The binder, a nanobody, covered a largely helical surface of the flagellar protein FlaF from Roseospira, where hydrophobic side chains lay among polar and charged ones. All structures and binding effects described here were predicted by computation, and none was measured.

Target sequence: MTPDDASRPTPPSTAEDDATALARVAVVLSSARESGDPVALDSALDLNLYLWVGIRTLVRRPDNALPPEVKDNLLHLSAYVARKCVHERATLDDADIGTLINANLQIAEGLLEGQLGAASAPV

Starting binder, numbered sequentially along the chain: EVQLQASGGGLVQAGGSLRLSCAASRSDIVFISMGWYRQAPGKQRELVASIIIDGTTNYPDSVKGRFAISRDNAENTVYLQMNSLKPEDTAVYYCNTRTLLVRSFWGQGTQVTVSS

Here is the predicted structure of the unmutated complex.
Amino acid sequence: MTPDDASRPTPPSTAEDDATALARVAVVLSSARESGDPVALDSALDLNLYLWVGIRTLVRRPDNALPPEVKDNLLHLSAYVARKCVHERATLDDADIGTLINANLQIAEGLLEGQLGAASAPV
Amino acid sequence: EVQLQASGGGLVQAGGSLRLSCAASRSDIVFISMGWYRQAPGKQRELVASIIIDGTTNYPDSVKGRFAISRDNAENTVYLQMNSLKPEDTAVYYCNTRTLLVRSFWGQGTQVTVSS
């Protein structure tokens, strides 16, 4: 396999890939919270924001096949993430961070159980 | 599996105030929306207030300006502050929640009675 083949070793992201990304960011957020390190928390919040900006972009694509109610929920959740990770970062409390972590895990669980990613494909 | 425990109802004179609360049994569940509905005898259940995780609220004209909905993520609880109560606000009030995974849960209801 050439380096170009390695740069594209798999097809577009799967539900398992998306779930892994969400879970990894949830772990990074959780570790940063437990550490008490404000630099680690800043980095974790930036990472979570970047993840959710990407999710919003994918949900808004005309060819996205997710059910309309699920798309709407993800758009509302992305707005919450932006509000907390950008606009209210200086005043975040432990409950806010917990909500960010739990939201990522809840979406990841839904993807692995086929509740979100199986909208268009029975199998 | 998610249970909603509503409280705060009762008897109050017109012009008075009540605060309803509804706590979810699971603090680890994220709800995309939380809200309150009411049903008076002989009437259809109607939305009273809703709040979405991004802070968007919605109220029908009949309660706008008198009722205020809020949510507490730490307690996974939704509140309804009801001010300037009128006899026509008399109803059973039900809390409702909706998860990120499109599941809906309802509380048992709490009676609010406003005497003239």

At the start, the binder's CDR1 loop placed V30 against target N102 and A103, and I32 against N73 and H76. CDR2 gathered around target H76, L77 and Y80, while CDR3 stretched from target E69 to L116. Each mutant was made from, and compared with, the best design so far, called the reference.

Introducing D54→M into the binder's CDR2 greatly decreased its predicted affinity. The aspartate had formed a hydrogen bond with target H76, which methionine is poorly equipped to replace. The mutant could not be placed reliably on the target, so its contacts were unknown, and the starting design remained the reference.

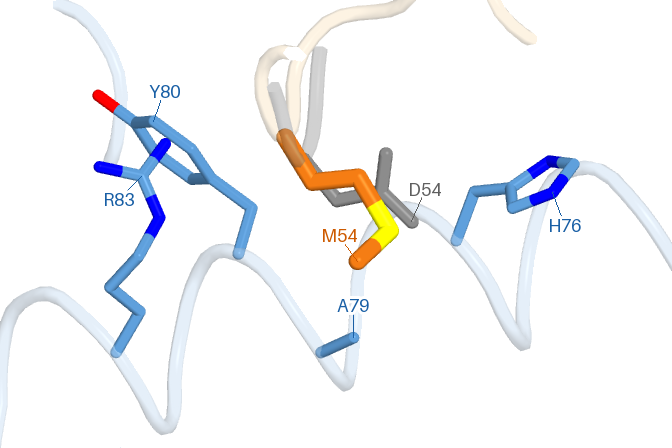
D54→M beside target H76, A79, Y80 and R83, with the old side chain in gray, the new one in orange and target residues in blue. In every panel, a dashed line is a polar contact in that particular model; only those that persist from model to model count as bonds in the text.

Versus the reference, the I32→Y + D54→N mutant was predicted to be a much weaker binder. It put a bulky ring where I32 had rested on target N73 and H76, and removed the charge from the residue bonded to H76. No trustworthy binding arrangement emerged, and the loss could not be assigned to either replacement alone.

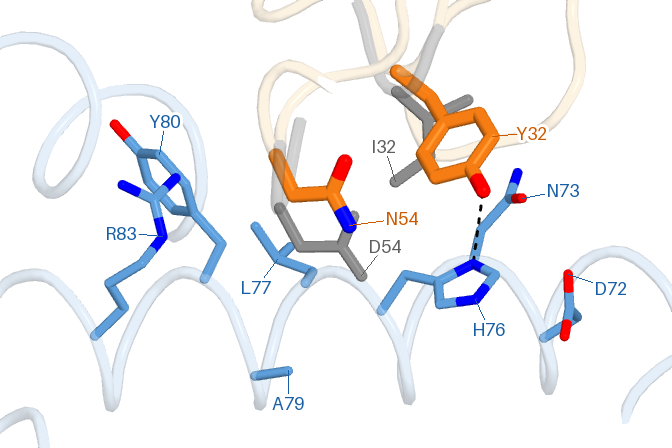
I32→Y + D54→N with target N73, H76, L77, Y80 and R83.

The L101→R mutant's modelled grip on the target was tighter than before. In CDR3, leucine had lain against target G110 and L116. Arginine gave up L116 but stayed on G110, hydrogen-bonded to its backbone and formed a salt bridge with E113. A long, positive side chain apparently suited this acidic stretch of helix, and the mutant became the reference.

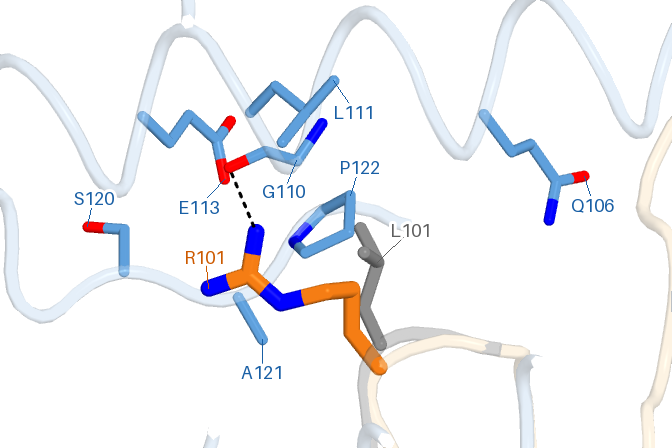
L101→R near target Q106, G110, L111 and E113.

Introducing I52→Y into CDR2 greatly increased the predicted affinity. Both side chains leaned on target H76, but tyrosine offered the histidine a broad aromatic face. Contacts also appeared elsewhere: binder I32 reached target L77, binder T56 met H76, and binder R101 added a salt bridge to E109. The ring may therefore have settled the whole interface. Y52 joined R101 in the reference.

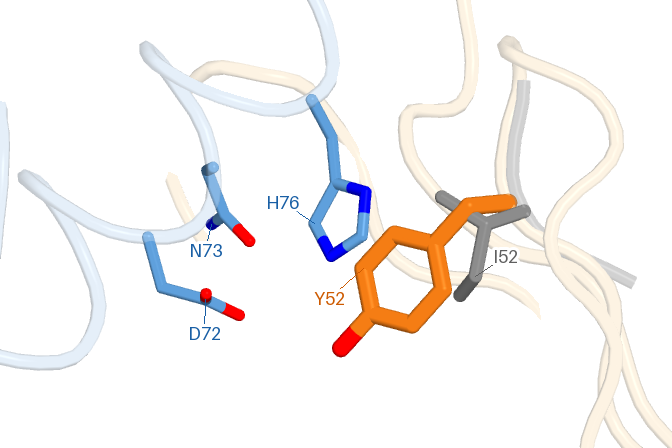
I52→Y with target D72, N73 and H76.

Against this new reference, the V30→Q mutant was expected to bind far more weakly. Valine had nestled among target T99, N102, A103 and Q106, with its backbone hydrogen-bonded to Q106. Glutamine kept only T99, and nearby binder D28 lost its backbone bonds to N102 and Q106. The longer, polar side chain seemed to unseat CDR1, despite new contacts in CDR3.

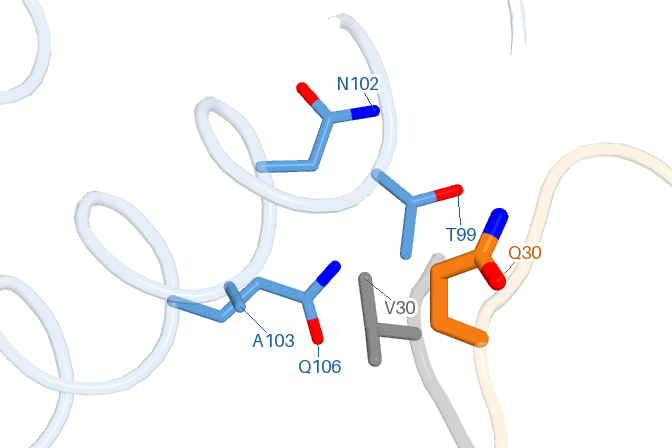
V30→Q among target T99, N102, A103 and Q106.

The V30→M mutant's computed grip was much looser than that of the reference. Methionine preserved the contacts with target A103 and Q106 and reached L77, but left T99 and N102. Binder D28 lost its bond to Q106, and binder L100 moved off A103 toward N73 and L74. Hydrophobic character was evidently not enough, which pointed to size or shape.

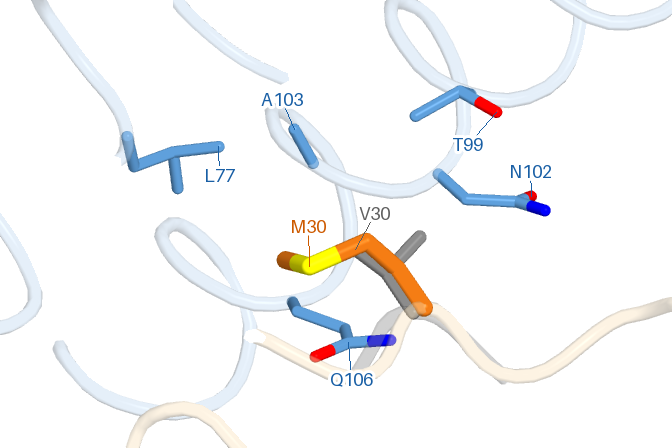
V30→M with target L77, T99, N102, A103 and Q106.

Introducing R103→A into CDR3 decreased the predicted affinity. Neither arginine nor alanine touched the target consistently at this position, so the contacts did not explain the result. R103 was retained.

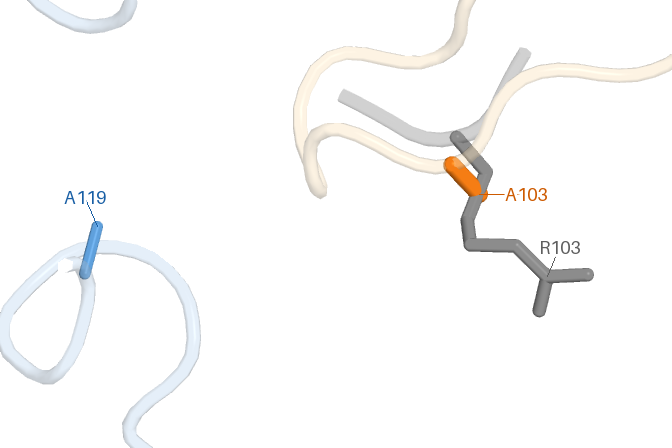
R103→A near target A119.

Compared with the reference, the D54→H mutant was predicted to be far the weaker binder. In the reference, D54 hydrogen-bonded to target H76, sat against H76, A79 and Y80, and bonded to R83 through its backbone. With histidine, no dependable complex was obtained. The ring may have been too bulky, and it lacked a negative charge to complement the nearby arginine.

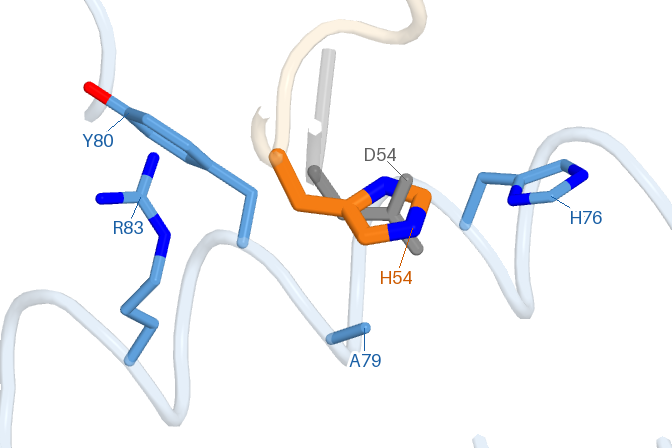
D54→H beside target H76, A79, Y80 and R83.

The I53→Y mutant's hold on the target was expected to be much looser than before. This CDR2 isoleucine had made hydrophobic contact with target L77 and Y80, and the mutant's position on the target was left uncertain. Although adjacent to position 52, this site probably had too little room for an aromatic ring.

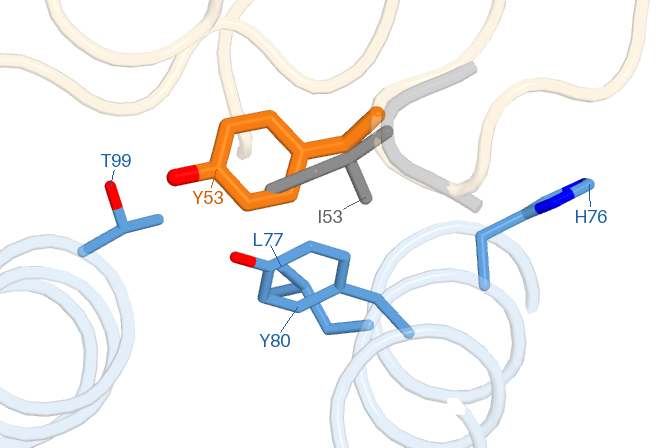
I53→Y with target H76, L77, Y80 and T99.

Introducing V30→L into the binder lowered its predicted affinity, though less sharply than glutamine or methionine had. Of valine's target partners, leucine retained only A103, and the backbone bond to Q106 disappeared. Binder L100 again shifted from A103 toward N73 and L74. Even one extra carbon seemed more than this spot could comfortably hold.

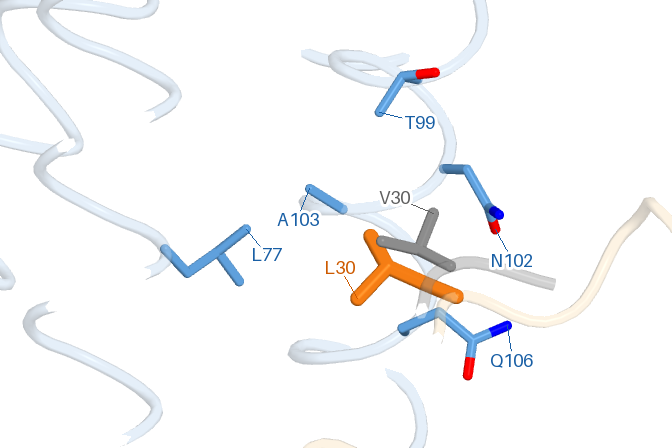
V30→L with target L77, T99, N102, A103 and Q106.

Next to the reference, the I32→M mutant was computed to bind much more weakly. Isoleucine had bridged target N73, H76 and L77, whereas methionine touched N73 and L77 but missed H76. A flexible, unbranched chain presumably filled the space beside the histidine less well than a compact, branched one.

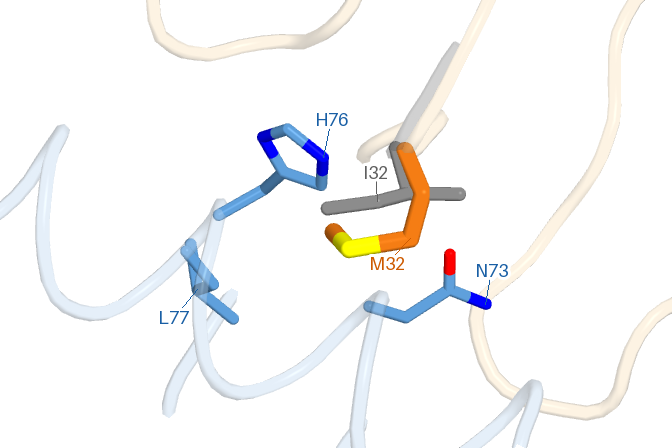
I32→M against target N73, H76 and L77.

The V30→L + R101→E mutant's predicted grip was looser than before. L30 again touched only target A103, and binder L100 left L77 and A103. Reversing the charge at position 101 traded the salt bridges to target E109 and E113 for a contact with Q115. Repulsion was plausible, but V30→L alone had produced a broadly similar setback, so the cost of the glutamate was unclear.

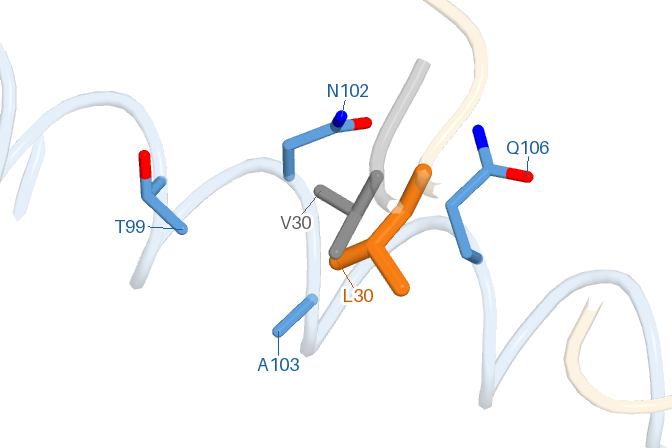
The V30→L replacement of the double mutant, with target T99, N102, A103 and Q106.

Introducing D54→K into the binder sharply decreased its expected affinity. A long, positive side chain replaced the short, negative one near target H76 and R83, and no convincing placement was found. Repulsion from R83 may have contributed, but uncharged replacements had also fared badly, suggesting that the loss of aspartate itself was the common problem.

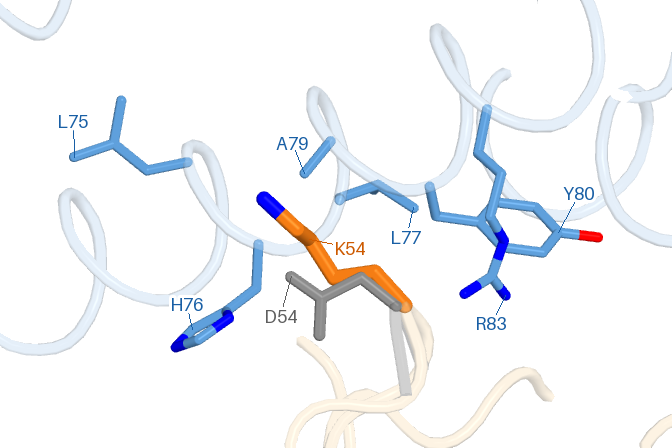
D54→K laid onto the earlier design's pose, with target H76, A79, Y80 and R83.

Versus the reference, the I29→M + Y52→N mutant was predicted to bind far less well. Position 29 in CDR1 only grazed target Q106 with either side chain. N52 stayed against target H76 and even hydrogen-bonded to it, but binder T56 lost touch with that histidine. Removing the ring was the likelier cause, although the replacements were not tested separately.

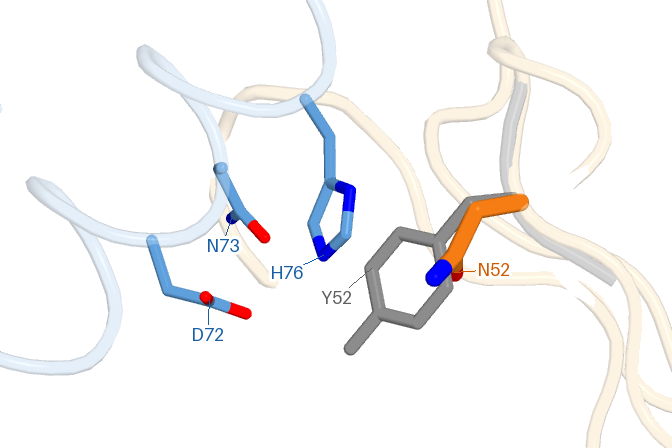
The Y52→N replacement of the double mutant, with target D72, N73 and H76.

The R98→Q mutant's modelled grip was about the same as before. In CDR3, arginine's salt bridge with target E69 became a hydrogen bond from glutamine, while binder D28 lost its backbone bond to Q106. A neutral polar partner appeared sufficient for E69, but with no clear gain the reference stayed as it was.

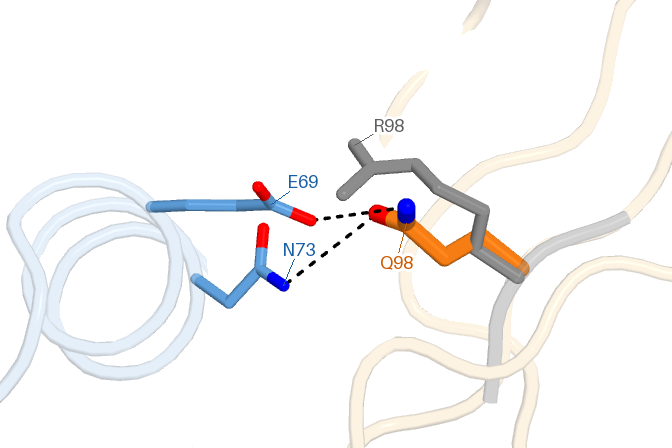
R98→Q with target E69 and N73.

Introducing Y52→V into the binder greatly reduced its predicted affinity. Valine still touched target H76, but the contacts of binder I32 with L77 and of binder T56 with H76 vanished. Both had arrived with the tyrosine, which supported the idea that the large ring helped to seat its neighbors.

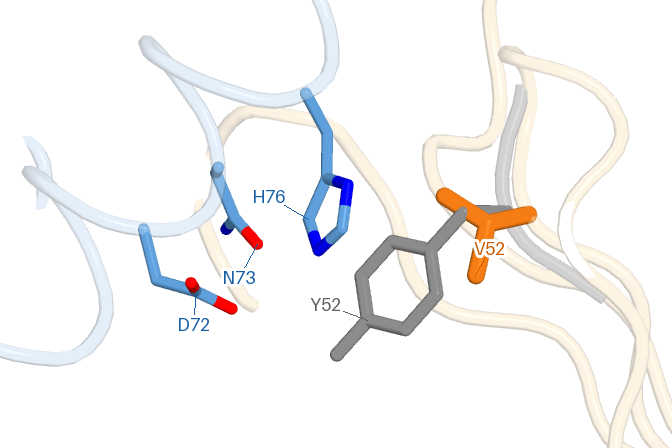
Y52→V with target D72, N73 and H76.

Relative to the reference, the R98→Q + V102→G mutant was predicted to be the stronger binder. Q98 again hydrogen-bonded to target E69, while glycine gave up valine's contact with E69 and made no lasting one of its own. Since R98→Q alone had changed little, the gain probably came from V102→G, by itself or in combination. Glycine may have relaxed CDR3 or removed a nonpolar group from beside a charge. Both replacements were kept.

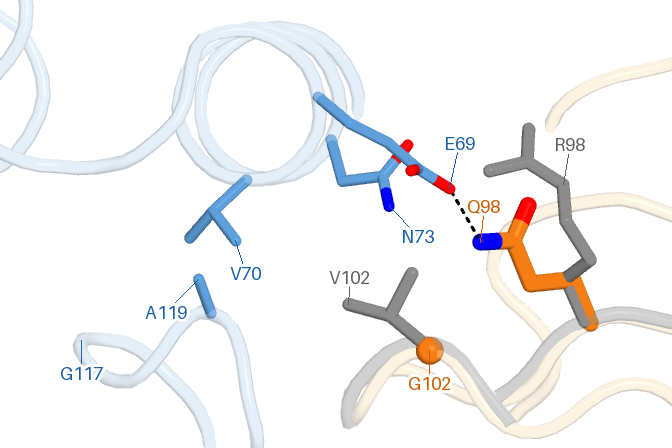
R98→Q + V102→G with target E69, V70, N73, G117 and A119.

That mutant was the best design overall. It carried I52→Y + R98→Q + L101→R + V102→G, had a confidently modelled interface, and was predicted to bind far more strongly than the starting nanobody.

Final binder: EVQLQASGGGLVQAGGSLRLSCAASRSDIVFISMGWYRQAPGKQRELVASIYIDGTTNYPDSVKGRFAISRDNAENTVYLQMNSLKPEDTAVYYCNTQTLRGRSFWGQGTQVTVSS

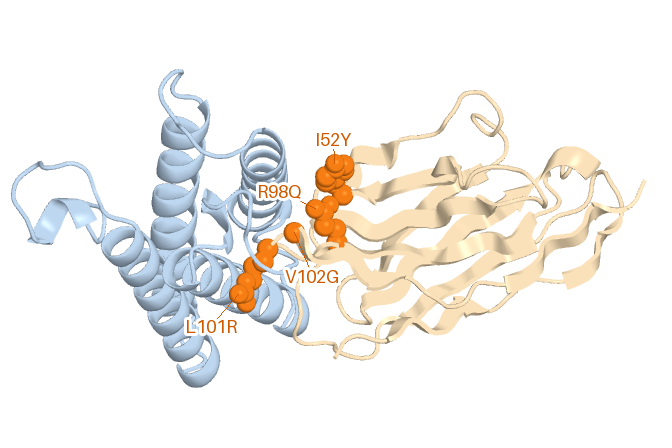
The final complex, with the target in pale blue, the binder in pale orange and the side chains that differ from the start as orange spheres.

For this target, the predictions favored a close fit around H76, L77 and Y80. On the binder, that meant an aromatic ring at position 52, branched isoleucines at 32 and 53, and aspartate at 54 to hydrogen-bond with H76. Against target T99, N102, A103 and Q106, they favored a small valine at binder position 30, with the backbone of D28 bonded alongside. Binder L100, never replaced, covered target L77, A103 and I107.

Toward the ends of the site, the predictions favored arginine at binder position 101, facing target E109 and E113, and either arginine or glutamine at 98, facing E69. Glycine at 102 was preferred in the company of Q98. R103, which touched target V123 in the final design, was also worth keeping. The replacements to avoid were larger side chains at 30, methionine at 32, smaller side chains at 52, tyrosine at 53 and any of those tried in place of D54.